A methionine on the surface of catabolite control protein A from Microbacteriaceae lies against three tyrosines of the starting design, a three-helix minibinder of 94 residues.

The target sequence, possibly a single domain, is: MLESRPPSLAYVDGRAEAPDAADRRAGFRAALHESGGEAPAVREECGDFTRASGRAAVERLLAAGLPDAIVCANDQMALGVLDGLAEAGIDVPARVQVTGFDGIEAGRLARPRLTTVHQPMHELGRIAVSTLVERLADPSRPARSLILPVEVLLRESTL

The starting binder is: SKLEREVEIAKELGKDIKSYVLQLIDIYNKGFDTKAAQAEMESLIAKANSAISELRAIAATNPNLDEKYLNSILDAITYYLTYIKDEVDFKKAQ

Structure prediction before any mutation:
């Protein structure tokens, strides 16, 4: 993406109405805004957090023109994107870069290994079920957001 | 009343869901290479999803429960359960 033309990106979203998808979409858009200079051309694709929906998104992107990078709202869709690109003979990361979110084991073992964001999934699970029980026991408790620290895992699916 | 009984049922479903998720975390951390461990995780995932479904149904019709907020929490738990199911499926394929 260091060429003279602006970079192009595709964002493969989870379910449009799902709260997790909305949070990740907002974070992606905030990061674009913070980049300053030339904003990349961004195409948004709709998935459903499944590997199959990521594969389907690649079929649409191939028909419309491949971007420089495909940013996926989760790792499962990113693996589907990698599947679709491999089937089309498209080199990752040389032709198209791919990123995910979650840090799942399949992404660490993928070829190329998937650049992603590690989310502490077991802590998410623990906090979510504790929040559920607390809310049911005390309905007057104010609503709160679940915010967990994350870590970028740079791997082979990006340059 | 019916509404109060439903709230008590919802509380018990919440405790059941917590127990299943904590057991899933425990099995995951101890290792789940055996078919017995994998089957146990699949059973817990199914039980948790069933309890979540019942809780959503109660929240949809009971005004004493905050359906929108409860569903946002249940969505996070469902996302976690999908993650664990995918991890089990991946392990089984190896």

All structures and effects on binding described here are computational predictions, not measurements.

## Variant 1: two alanines

A37→K changes a binder position without target contact, and A76→H one in helix 3 that grazes target A128. Predicted binding shows a gain over the starting design, and this variant becomes the current lead. H76 rests on target P19 and hydrogen-bonds to target D20, making it a likelier contributor than K37, which makes no lasting contact.

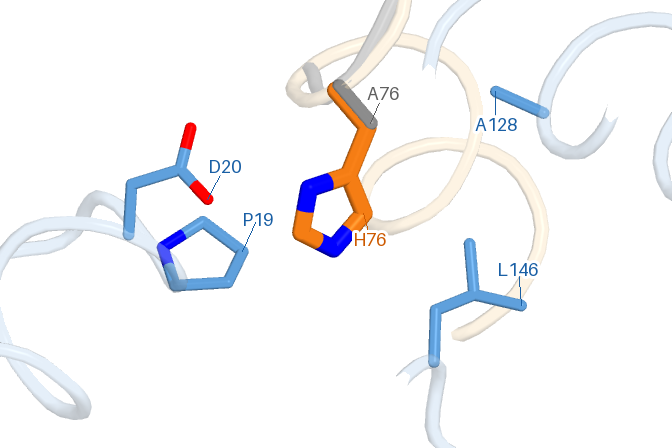
A76→H is shown with the old side chain gray, the new one orange, and target P19, D20 and A128 blue. In every panel, a dashed line is a polar contact in that particular model; the text counts only contacts that most of the models share.

## Variant 2: along helix 3

I73→F replaces a contact with target T131, L132 and R135, and D86→N a hydrogen-bond partner of target Q76. Relative to the current lead, the modelled interaction is neither stronger nor weaker, and neither mutation is kept. F73 retains only target T131, while N86 touches target Q76 without the bond, which appears dispensable.

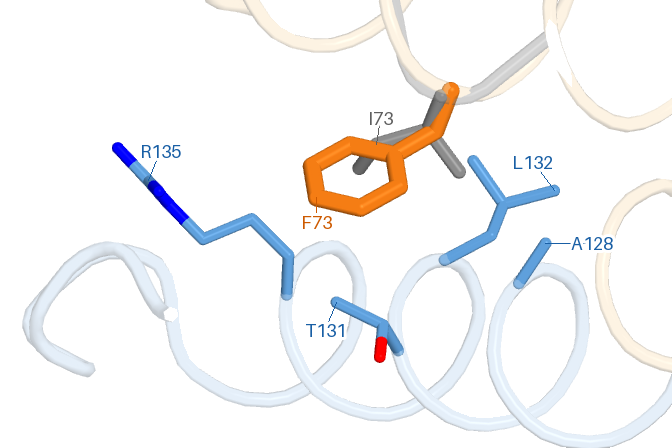
I73→F is shown beside target T131, L132 and R135.

## Variant 3: positions 28 and 55

Y28→M and L55→A alter residues lying against target H122 and L132, respectively. Predicted affinity holds steady, and the lead stands. M28 preserves its contact and A55 does not, suggesting that this helix 2 position contributes little.

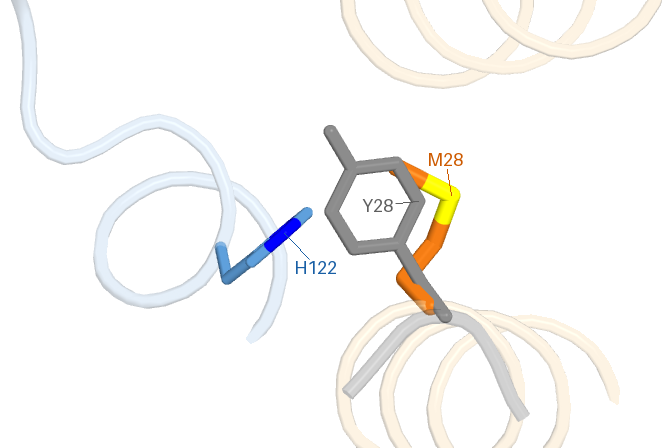
Y28→M is shown beside target H122.

## Variant 4: aliphatic residues and an aspartate

I25→M changes a contact with target H122 and R126, L70→I one with target L136, and I77→A one with target A128, V129 and L132; D86→N recurs. Computed binding shows a loss, and the variant is dropped. M25 adds target G125, but I70 and A77 scarcely reach the target. Since N86 is tolerated in variant 2, thinner hydrophobic packing is a plausible cause.

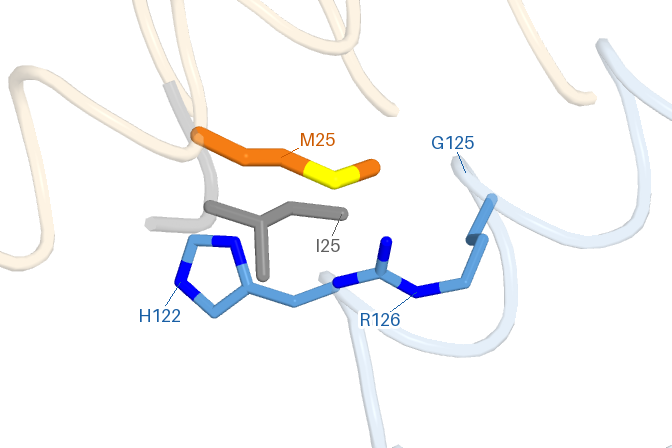
I25→M is shown with target H122, G125 and R126.

## Variant 5: three rings and a valine

Y28→F, L55→Y, Y83→F and D86→V alter contacts with target H122, L132, the I104 and M121 pair, and Q76, respectively. The predicted interaction is about as strong as the lead's, which stays. These positions keep their partners and Y55 adds target L136, so the hydroxyls of binder Y28 and Y83 seem unnecessary.

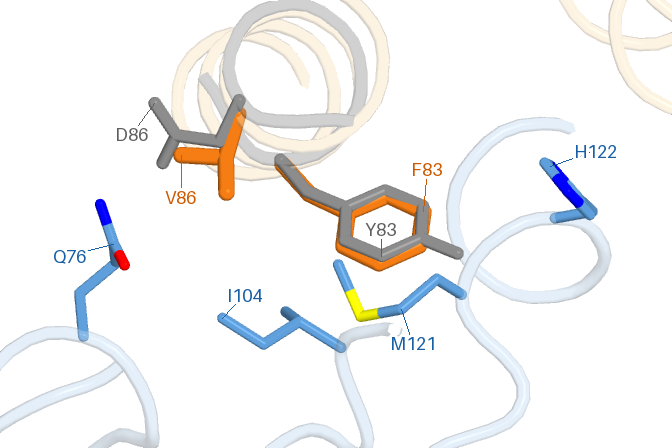
Y83→F and D86→V are shown with target Q76, I104 and M121.

## Variant 6: positions 76 and 80

H76→G removes the side chain meeting target P19 and D20, and Y80→F the hydroxyl bonded to target H122. Predicted affinity goes down, and both are discarded. G76 loses contact, while F80 still covers target M121, H122 and G125 without the bond. Either loss could matter, as could glycine's poor helix propensity.

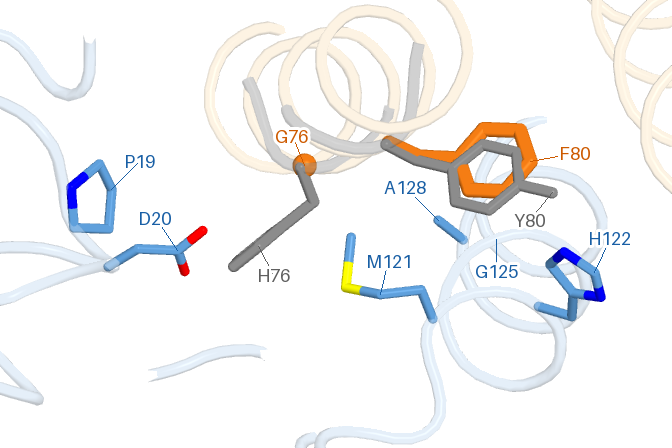
Y80→F and H76→G are shown with target P19, D20, M121 and H122.

## Variant 7: helices 1 and 2

E12→K, Y20→K and I45→V change residues without steady target contact, and N29→Q one that brushes target H122. Modelled binding shows a gain, and all four enter the current lead. Q29 hydrogen-bonds to target R126, and binder K15 and L22 now meet target V133 and R126, respectively. Glutamine's extra reach may be responsible, although no variant isolates it.

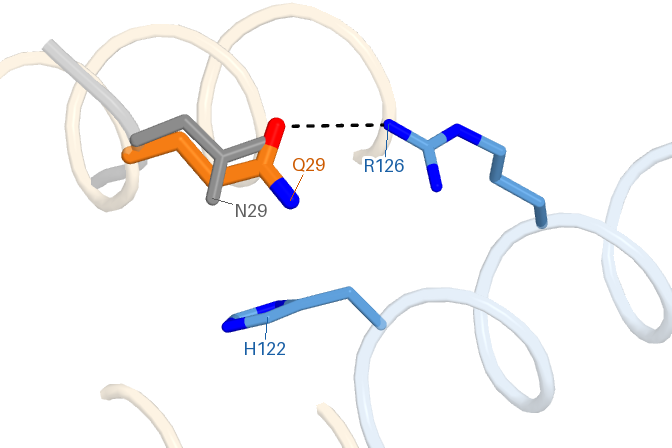
N29→Q is shown with target H122 and R126.

## Variant 8: lysines and leucines

K15→E and K18→R alter residues on target V133, the latter also on V129; L65→M alters one grazing target L136, and L74→V one against target L132. The computed interaction is essentially unchanged, as is the lead. E15 and R18 keep their contacts while M65 and V74 withdraw, suggesting tolerant positions.

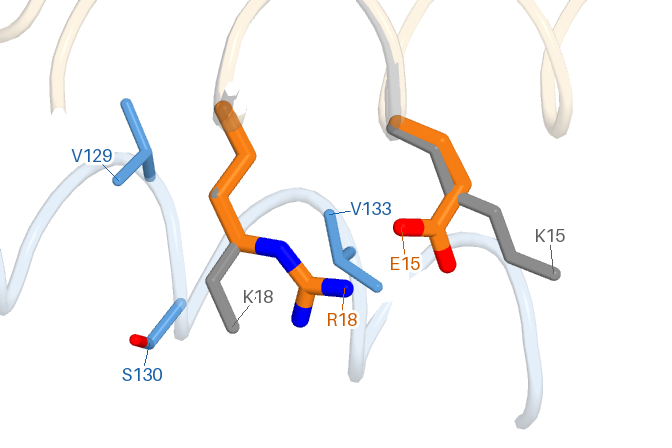
K18→R and K15→E are shown with target V129, S130 and V133.

## Variant 9: lysines and aromatics

Y79→Q replaces a ring that contacts target D20, F49 and M121 and hydrogen-bonds to target R24, N74 and D102. Alongside come K11→D at target L136, K15→R at target V133, and F90→Y at target E105, A106 and L109. Predicted affinity falls sharply, and none is kept. Q79 retains only target M121 and adds a bond to target Q119; contacts also dwindle at the other three positions. Losing the tyrosine's network is a likely, unisolated cause.

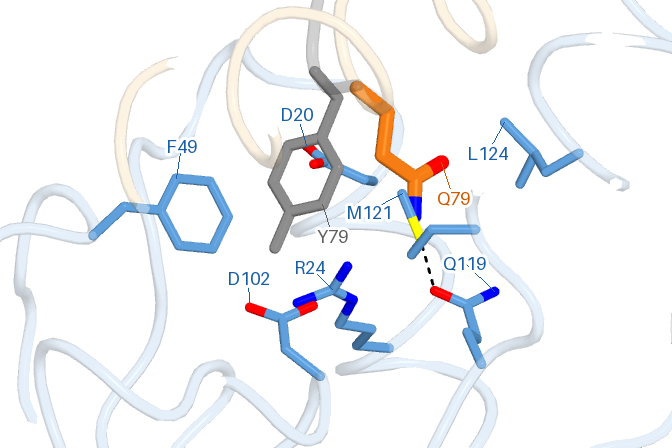
Y79→Q is shown with target R24, F49, D102, Q119 and M121.

## Variant 10: positions 28 and 87

Y28→H changes a contact with target H122, and E87→R a residue skimming target I104 and E105. Predicted binding shows a large loss, so the lead stands. H28 gains a hydrogen bond to target H122, R87 has no stable partner, and binder K15, L22 and H76 lose contacts elsewhere. The local contacts do not explain the drop.

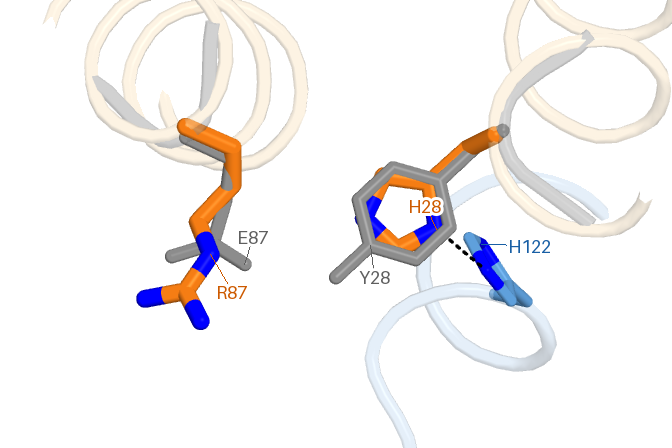
Y28→H and E87→R are shown with target H122, the old binder laid onto the new pose.

## Variant 11: helix 3 and the terminus

I77→R changes the residue against target A128, V129 and L132, and Q94→L one grazing target L109. The modelled interaction becomes far weaker, and the pair is dropped. The binder cannot be placed reliably, so its new contacts are unknown. A long, charged side chain probably suits this nonpolar patch poorly.

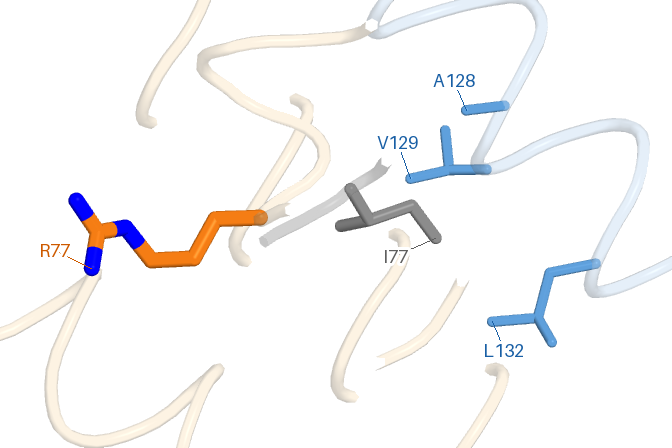
I77→R is shown with target A128, V129 and L132, the variant laid onto the earlier design's pose.

## Variant 12: exchanges of polarity

A10→S and E87→I alter marginal contacts, D75→A a contact with target P19, and F90→Q the ring on target E105, A106 and L109. Expected affinity drops steeply, and the lead is retained. S10 and A75 sit much as before and I87 makes no contact, while Q90 only brushes target Q76. Lost aromatic packing may be responsible, though removing binder E87 could contribute.

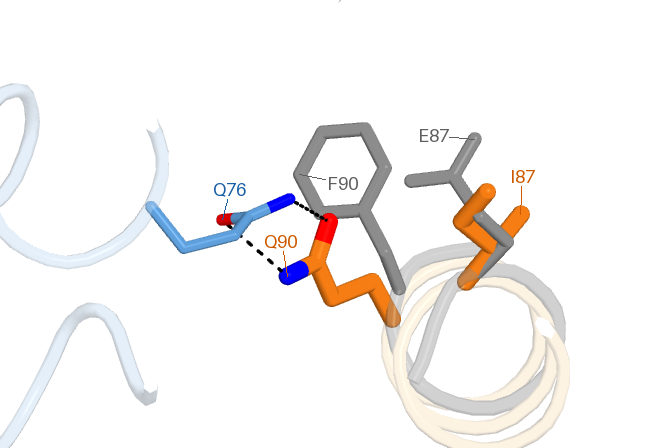
F90→Q and E87→I are shown with target Q76, the old binder laid onto the new pose.

## Variant 13: helix 1 and position 83

K11→F and V21→T alter contacts with target L136 and V129, I25→Q with target H122 and R126, and Y83→S with target I104 and M121. Computed binding shows a large loss, and nothing is carried forward. The helix 1 contacts persist, with Q25 adding hydrogen bonds, but S83 hardly reaches its partners and binder F90 slips off target E105 and L109. Given the tolerance of F83, ring size may matter here.

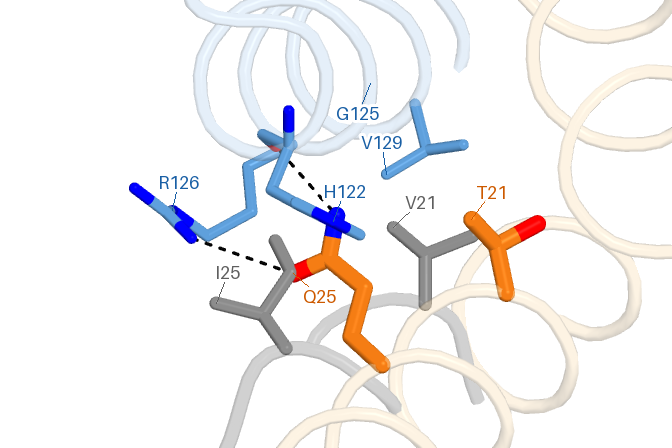
I25→Q and V21→T are shown with target H122, R126 and V129.

## Variant 14: positions 10 and 87

A10→L, at a residue grazing target L136, accompanies E87→R near target I104 and E105. The predicted interaction is far weaker than the lead's, and both are discarded. L10 remains marginal and R87 rests on target I104, while binder K15, L22 and H76 lose the same contacts as in variant 10. This repetition casts suspicion on R87, perhaps through a shifted pose.

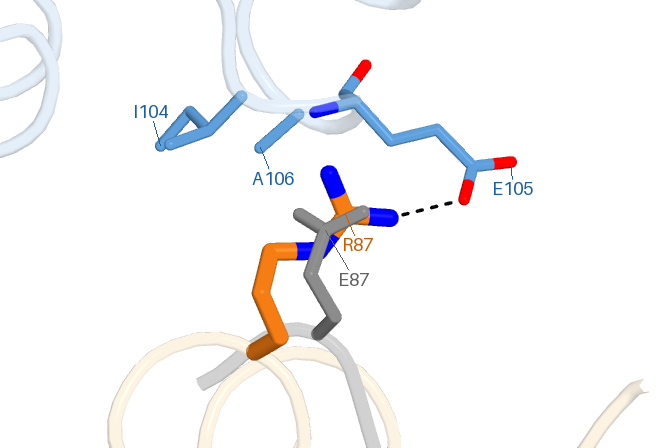
E87→R is shown with target I104, E105 and A106.

## Variant 15: changes of size

G14→H enlarges a residue skimming target L132, V133 and L136, and I84→V trims one near target H122. Y83→S and F90→A remove the rings centred on target I104 and A106. Predicted affinity goes down greatly, and the lead stays. H14 now packs against its three neighbours, but S83 barely reaches target M121, and V84 and A90 lose contact. The missing rings probably outweigh the added packing.

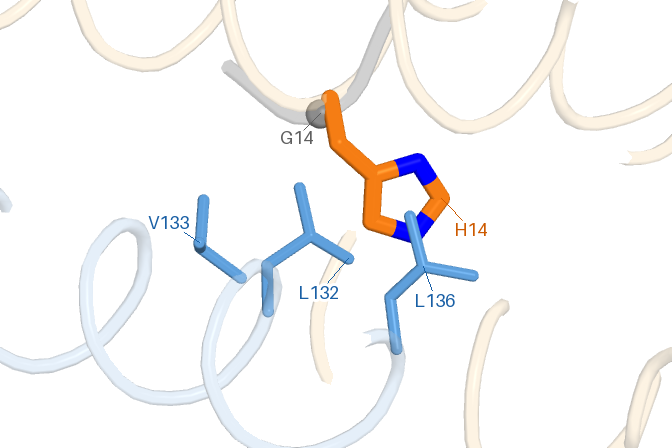
G14→H is shown with target L132, V133 and L136.

## The resulting design

Variant 7 is the best overall and is predicted to bind far better than the start. It carries E12→K, Y20→K, N29→Q, A37→K, I45→V and A76→H.

Its sequence is: SKLEREVEIAKKLGKDIKSKVLQLIDIYQKGFDTKAKQAEMESLVAKANSAISELRAIAATNPNLDEKYLNSILDHITYYLTYIKDEVDFKKAQ

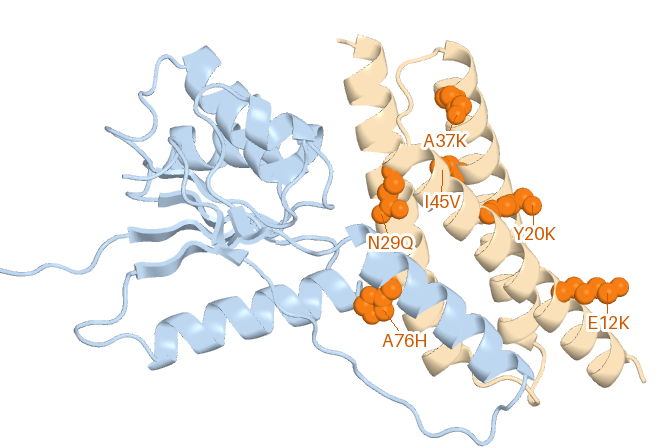
The final complex is shown with the target pale blue, the binder pale orange, and side chains differing from the start as orange spheres.

The predictions favor an interface carried by binder helix 3, although each position's role is inferred from combined mutations. They favor a branched hydrophobe at 77 against target A128, V129 and L132, tyrosine at 79 bonding to target R24, N74 and D102, and tyrosine at 80 beside target H122. Aromatic rings suit position 83, over target I104 and M121, and position 90, over target E105, A106 and L109. Histidine at 76 and glutamine at 29 extend the interface to target P19 and R126.

Binder positions 55, 73, 74 and 86 appear permissive. The predictions disfavor shrinking or charging residue 77, removing the rings at 79, 83 or 90, and placing arginine at 87.